Side-chain requirements for a nanobody against a BolA family protein

The site on this BolA family protein from Gloeomargarita lithophora poses a mixed chemical problem. Its helices present charged, polar and hydrophobic side chains close together, while a neighboring loop and strand offer backbone groups for hydrogen bonding. The binder, a 121-residue nanobody (VHH), has to accommodate both surfaces. Every structure and binding outcome described here is computed, and none is measured.

Target sequence: MLSPQILTQLIQTQLADARVELQDLTGGGDHWQAVIVSPAFTGKSRVQRHQLVYQALQGVLKTNELHALTMKTLTPEEWGQEVPETR

Starting nanobody: EVQLVESGGGLVQAGGFLRLSCELRGSISSTYVVAWFRQAPGKEREFVAGMDWDGVYVEFVKGRFTISRDNAKSTVYLQMSSLKPEDTAIYFCARIDSDIFRFNPEGYKYWGRGTQVTVSS

This is the structural model for those sequences.
């Protein structure tokens, strides 16, 4: 069963300075929401940022323990600024 | 209604190559995930590779299977190389209209009929 500690450790192994906030959406350890803040995301597109996270999680993806992941990948500057999306 | 049409399966010798195609028909969502699953005889359906609408991808058969797409043809491909007898399975294309990347088959709403891949030794 996946835990926030395991997921955070895997992500931080790849993104050493990352701040990771995790929520178990089902309570069963298989559906996670993540907010990941890292200076390593600076200058990178959403695709590039998401690829870094999936690369870090390869070990747990194949164990069939992770069924779903939704994530936000932010720089520290982006985390400190929130602008409501309007049409 | 959304339809997924797989093609490109067949019989190939070990070490060979195949490219599977999944044509996406009836798409109305700007956010989606398309994935390839496979099912070998007597086994459960397992995730092989997936790609979201934006191009984020995950590939479980590292170094041998590559997912790609051609938006003009509304088609997602699975390029299979260095094929092994263990890759023998029915390969299915599946889709969910969501921004959530899912790795279990129960999360996918739309499925193709599947295409057989047989790898001989």
């Amino acid at each position: 069963m996946l835990s926030p500690q395991i997921l955070t450790q895997l992500i931080q192994t790849q993104l050493a300075d990352a701040r990771v906030e995790l929520q178990d959406l089902t309570g069963g350890g298989d559906h996670w929401q993540a907010v990941i803040v890292s200076p390593a995301f600076t200058g990178k597109s959403r695709v590039q940022r998401h690829q870094l996270v999936y690369q870090a999680l390869q070990g747990v993806l194949k164990t069939n323990e992770l069924h779903a992941l939704t994530m936000k990948t932010l720089t520290p500057e982006e985390w400190g600024q929130e602008v409501p999306e309007t049409r | 209604e959304v339809q997924l049409v797989e093609s490109g399966g067949g019989l190939v010798q070990a070490g060979g190559f195949l490219r599977l195609s999944c044509e996406l028909r009836g798409s109305i969502s700007s956010t989606y995930v398309v994935a390839w699953f496979r099912q070998a005889p007597g086994k459960e359906r397992e995730f092989v590779a997936g790609m979201d609408w934006d191009g984020v991808y995950v590939e479980f058969v590292k170094g041998r299977f590559t997912i790609s797409r051609d938006n003009a043809k509304s088609t997602v491909y699975l390029q299979m190389s260095s094929l092994k007898p263990e890759d023998t399975a029915i390969y299915f294309c599946a889709r969910i209209d969501s921004d959530i990347f899912r790795f279990n088959p129960e999360g996918y709403k739309y499925w193709g009929r599947g295409t057989q891949v047989t790898v001989s030794s």

Numbering is sequential along each chain and follows no antibody scheme. In the starting model, binder CDR2 lies along the helical surface from target Arg46 to Tyr54, and framework Phe60 touches target Leu61. CDR3 follows target His67 to Leu69 and also reaches target Tyr54 and Leu61. Each variant is made from the running best, initially the starting nanobody, and compared with it.

The predicted effect of F103E on target engagement is a large reduction. Binder Phe103, in CDR3, rests against target Tyr54, Leu61, Leu66 and His67 and forms a backbone hydrogen bond with His67. Glutamate yields no reliable model of the complex, probably because a carboxylate is costly to bury in this largely hydrophobic patch and cannot replace the ring's surface.

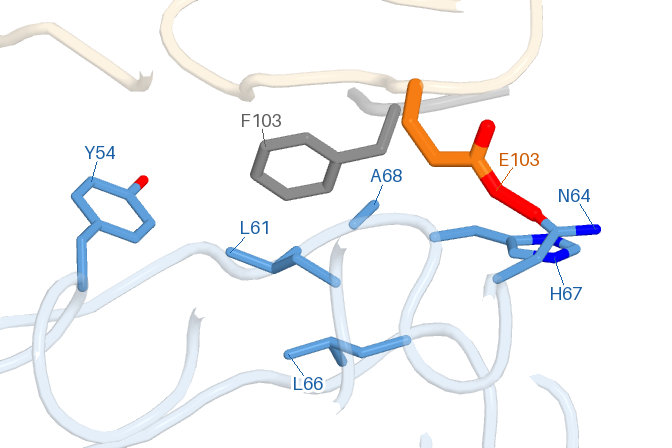
F103E is shown with target Tyr54, Leu61, Leu66 and His67, with the old side chain gray, the new one orange and target residues blue. Only one of the repeated predictions is pictured each time, with dashes for its possible hydrogen bonds; the text counts only contacts that most of the models share.

Versus the running best, Y57H is predicted to bind about equally well. Binder Tyr57, in CDR2, touches target Gln51 and hydrogen bonds to it through its own backbone. Histidine keeps both interactions, as is reasonable for a bond that does not involve the ring. Tyr57 is retained.

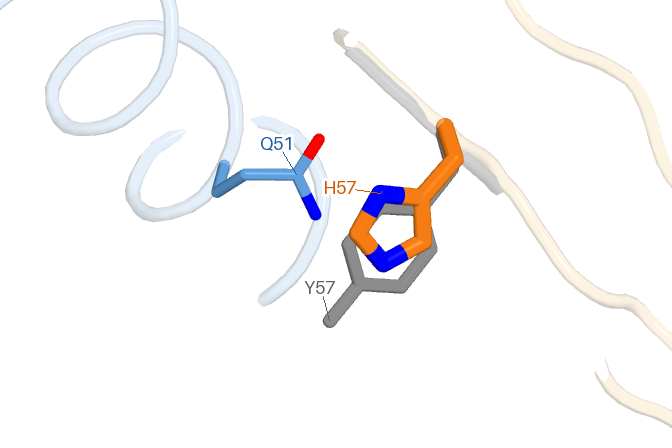
Y57H is shown beside target Gln51.

The F103H variant is expected to bind far less tightly than the running best. The contacts of binder Phe103 around target Tyr54 and Leu61 give way to an uncertain binding arrangement. Histidine is aromatic but smaller and more polar, which suggests that this patch needs hydrophobic bulk as well as a flat ring.

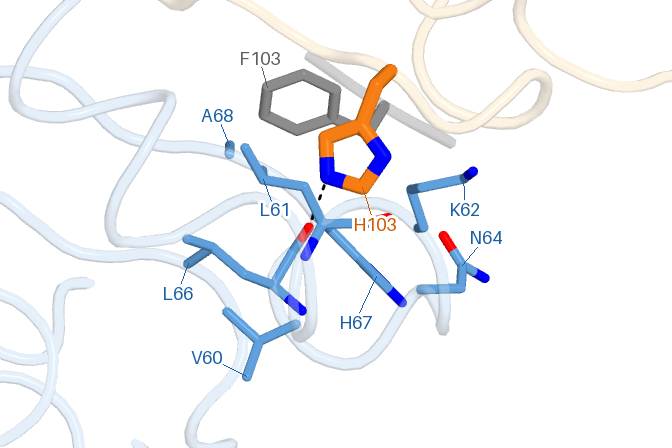
F103H is shown with target Leu61, Leu66, His67 and Ala68.

Variant V58I is predicted to be affinity-lowering. Binder Val58, in CDR2, lies against target Tyr54. Isoleucine keeps that contact, and binder Ile100 gains one with target Thr70, so the contacts do not explain the decline. The space beside Tyr54 may simply fit valine better.

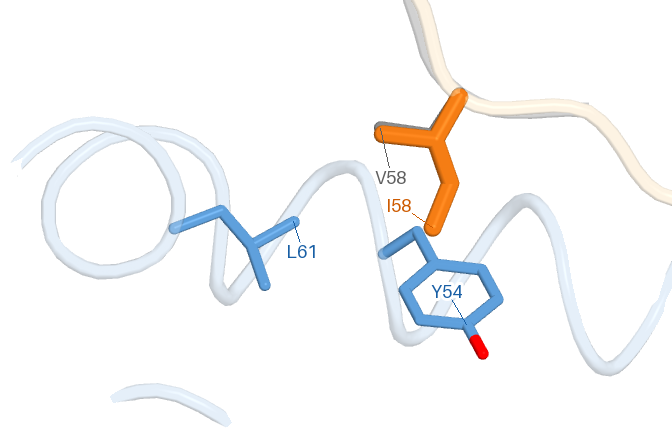
V58I is shown with target Tyr54 and Leu61.

With W53D, the modelled binder is likely far looser than the running best. Binder Trp53, in CDR2, rests against target Arg46, and the aspartate variant has no dependable docked structure. An acid might seem a natural partner for arginine, but binder Asp52 and Asp54 already form salt bridges with it. The substitution plausibly crowds negative charge while removing a broad ring suited to lying against the arginine side chain.

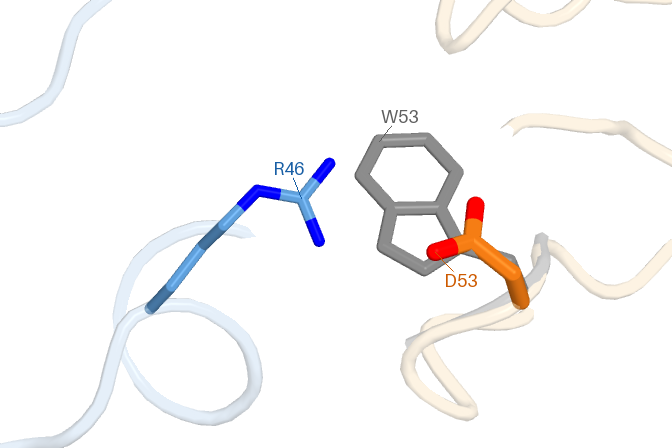
W53D is shown with target Arg46, the variant laid onto the earlier design's pose.

For F101R, computed target engagement is sharply reduced. Binder Phe101, in CDR3, touches target Tyr54 and makes a backbone hydrogen bond with target Leu69. With arginine, the complex cannot be modelled with confidence. A flexible cation is probably a poor substitute for an aromatic ring here, particularly with target Arg46 nearby.

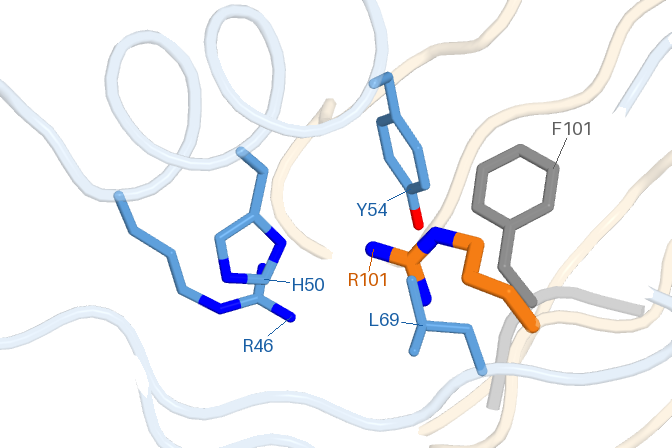
F101R is shown with target Arg46, His50, Tyr54 and Leu69.

Against the running best, V58M is predicted to bind far worse. The compact binder Val58 sits against target Tyr54, whereas methionine leaves the placement of the nanobody unresolved. Together with the isoleucine result, this suggests that hydrophobicity is insufficient and that longer side chains fit poorly.

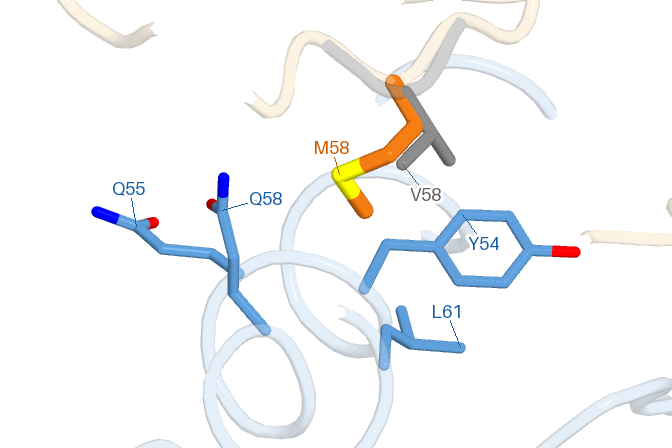
V58M is shown with target Tyr54, Gln55, Gln58 and Leu61.

The P105A variant should, by prediction, bind more tightly than the running best. Neither proline nor alanine at this CDR3 position makes persistent contact with the target. Nearby, binder Ile100 gains contact with target Thr70 and binder Asn104 forms a hydrogen bond to target His67, while binder Arg102 loses contact with target Ala68. The effect appears indirect, with removal of the proline ring perhaps letting the loop settle differently. P105A is carried forward.

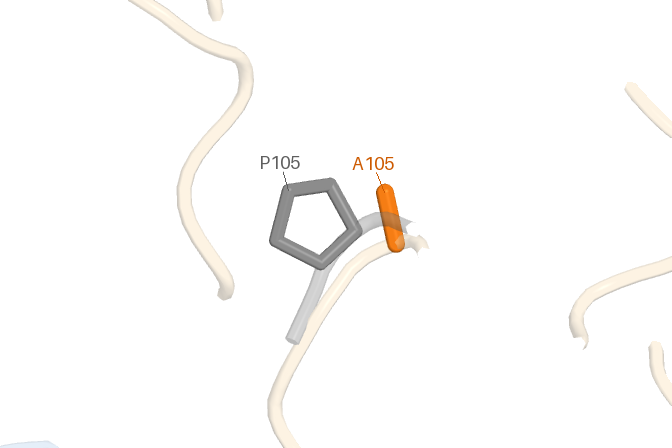
P105A is shown with no target residue close enough to be drawn.

Variant F103S is predicted to be strongly affinity-lowering. In the running best, binder Phe103 touches target Ala68 in addition to its original partners. Serine gives no trustworthy bound structure and presumably leaves the patch unfilled. Although serine could make the same backbone hydrogen bond to target His67, that bond seems insufficient without the hydrophobic ring.

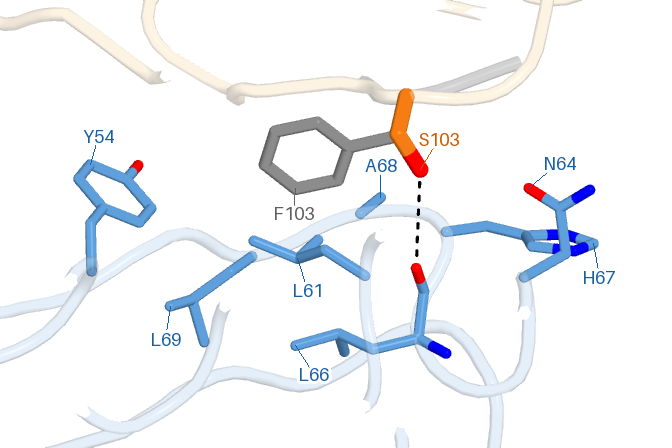
F103S is shown with target Tyr54, Leu61, Leu66, His67 and Ala68.

D54Y gives a binder that is likely far looser than the running best in the model. Binder Asp54, in CDR2, forms a salt bridge with target Arg46 and touches target Val47. No well-defined complex emerges with tyrosine. Loss of the charge pair is a likely cause, although the added bulk may also contribute.

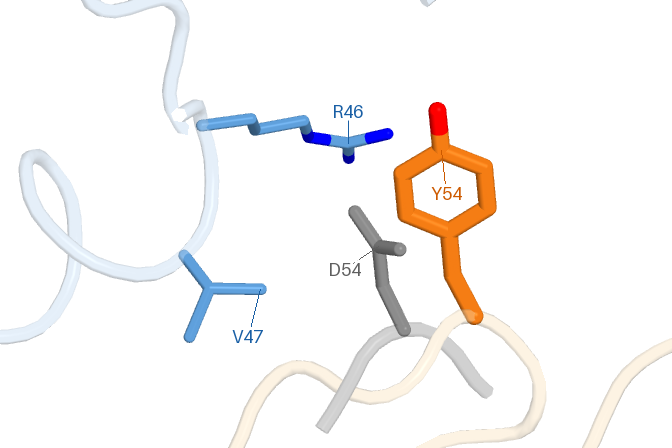
D54Y is shown with target Arg46 and Val47.

The predicted effect of N104T on target engagement is an improvement. Binder Asn104, in CDR3, touches target His67 and hydrogen bonds to it, while threonine keeps only the packing contact. The hydrogen bond therefore appears dispensable. The contacts do not account for the gain, though a β-branched side chain may help steady the loop. N104T joins P105A in the running best.

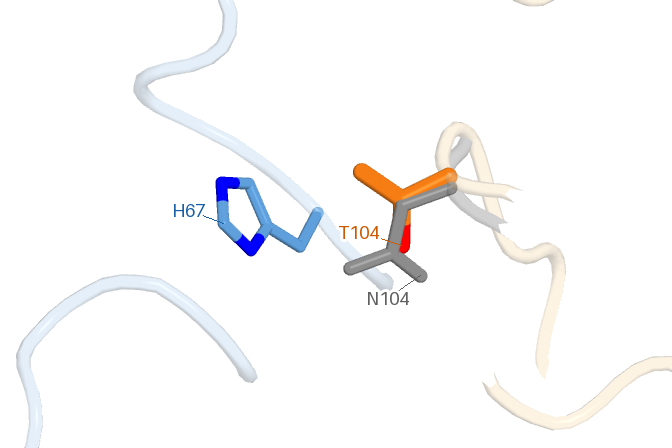
N104T is shown beside target His67.

Versus the running best, K109D is expected to bind about as well. Neither lysine nor aspartate at this CDR3 position engages the target consistently, which probably explains why a full charge reversal matters so little. Binder Lys109 is retained.

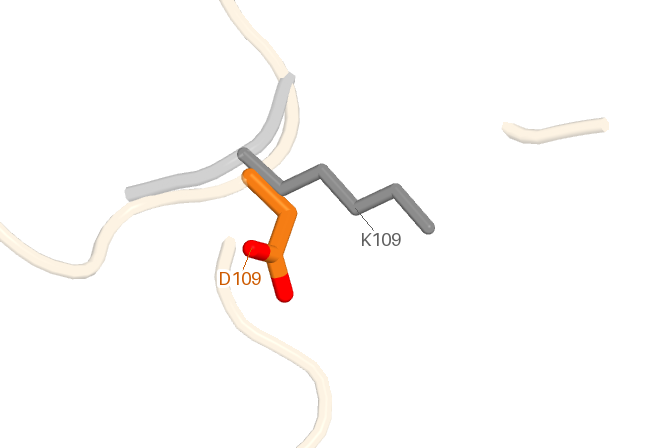
K109D is shown with no target residue near enough to appear.

The V58P variant is predicted to bind far less tightly than the running best. Binder Val58 contacts target Tyr54, but the proline variant has no credible binding geometry. Proline is close to valine in size, yet it restricts the backbone and lacks an amide hydrogen. It may distort the segment in which neighboring binder Tyr57 hydrogen bonds to target Gln51.

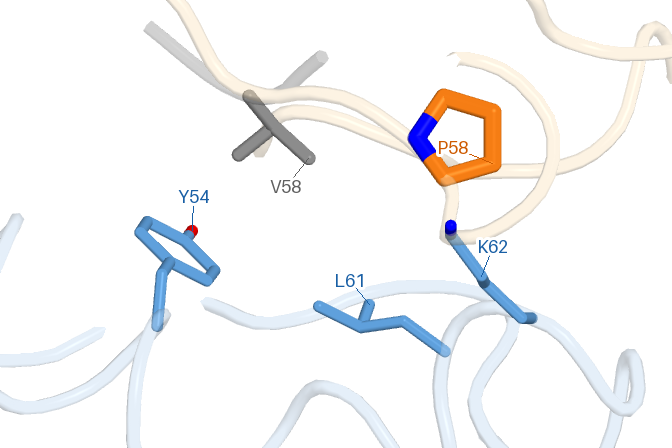
V58P is shown with target Tyr54, Leu61 and Lys62, the variant superimposed on the earlier design's pose.

Variant V56Q is computed to be strongly affinity-lowering. Binder Val56, in CDR2, nestles among target Val47, His50 and Tyr54 on the helical face. With glutamine, the nanobody cannot be placed reliably. A longer, polar side chain probably fits poorly into a recess that valine fills with nonpolar surface.

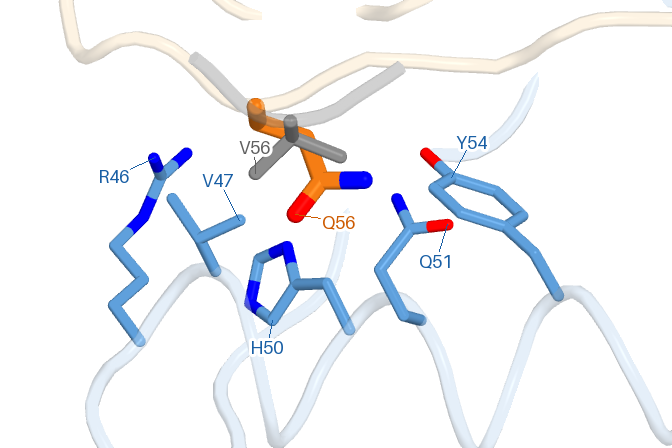
V56Q is shown with target Arg46, Val47, His50, Gln51 and Tyr54.

With I100N, the predicted binder is likely looser than the running best. Binder Ile100, in CDR3, lies against target Ala68 and Thr70. Asparagine still touches Thr70 and adds a hydrogen bond to it, but gives up Ala68, which binder Arg102 now contacts. The backbone bond between binder Phe101 and target Leu69 disappears, as do the hydrogen bond from binder Arg102 to target His31 and the contact of binder Phe103 with target Ala68. The new polar interaction seems to come at the cost of the loop's fit along the strand.

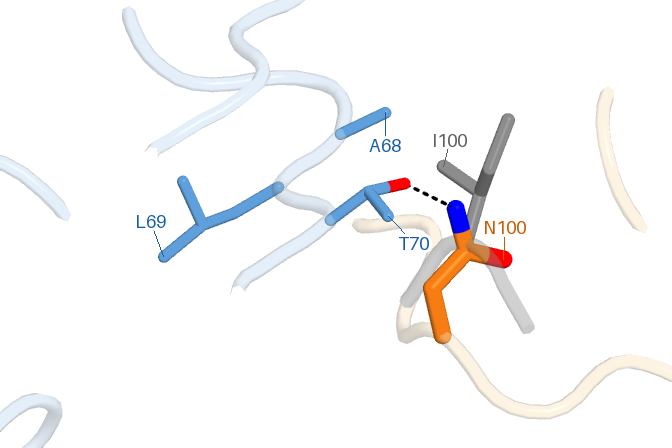
I100N is shown with target Ala68, Leu69 and Thr70.

For R102H, computed target engagement is improved. Binder Arg102, in CDR3, hydrogen bonds to target His31, whereas histidine lacks that bond and rests against target Ala68. A compact ring may suit the strand surface better than a long, flexible cation does. R102H is carried forward with N104T and P105A.

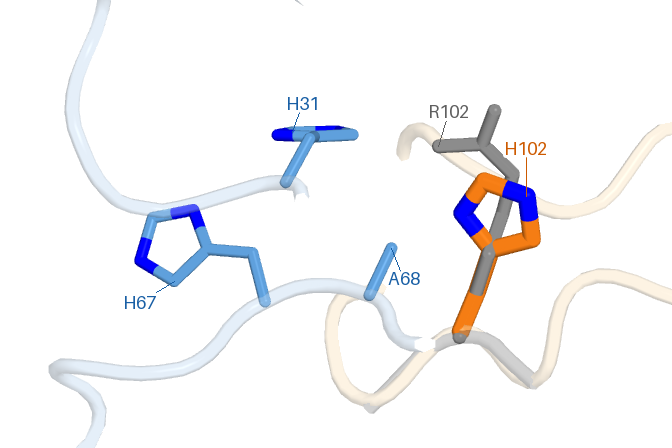
R102H is shown with target His31, His67 and Ala68.

Relative to the running best, F101Y is predicted to bind about equally well. At this stage binder Phe101 interacts through its backbone hydrogen bond with target Leu69. Tyrosine keeps that bond and adds contact with target Tyr54, without a clear benefit. The position appears to accept either aromatic ring, in contrast to arginine, and Phe101 is retained.

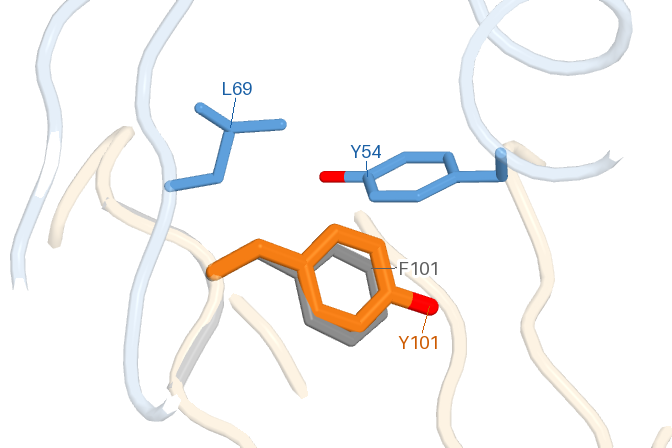
F101Y is shown with target Tyr54 and Leu69.

The best design overall is R102H/N104T/P105A. It is predicted to bind far better than the starting nanobody, and its interface is modelled with confidence.

Final nanobody: EVQLVESGGGLVQAGGFLRLSCELRGSISSTYVVAWFRQAPGKEREFVAGMDWDGVYVEFVKGRFTISRDNAKSTVYLQMSSLKPEDTAIYFCARIDSDIFHFTAEGYKYWGRGTQVTVSS

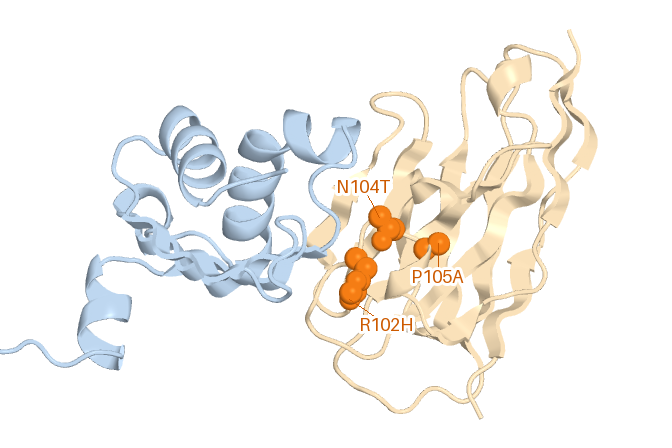
The whole final complex is shown with the target pale blue, the binder pale orange and the side chains that differ from the start as orange spheres.

On the helical surface, the predictions favor keeping binder Trp53 between Asp52 and Asp54, so that target Arg46 meets both a broad ring and negative charge. They favor compact valines at binder positions 56 and 58, against target Tyr54 and its neighbors. Position 57 bonds through its backbone and accepts tyrosine or histidine.

In CDR3, the predictions favor phenylalanine at binder position 103 for the patch around target Tyr54, Leu61 and Leu66, phenylalanine or tyrosine at 101, and nonpolar isoleucine at 100. These side chains accompany the backbone hydrogen bonds to target His67 and Leu69. The remaining preferences are for histidine at binder position 102, threonine at 104 and alanine in place of proline at 105.

The predictions argue against polar or charged replacements for the binder's hydrophobic contact residues, against longer side chains or proline at 58, and against trading Asp54 for a bulky neutral ring. They favor close side-chain fit and intact backbone pairing over additional side-chain hydrogen bonds.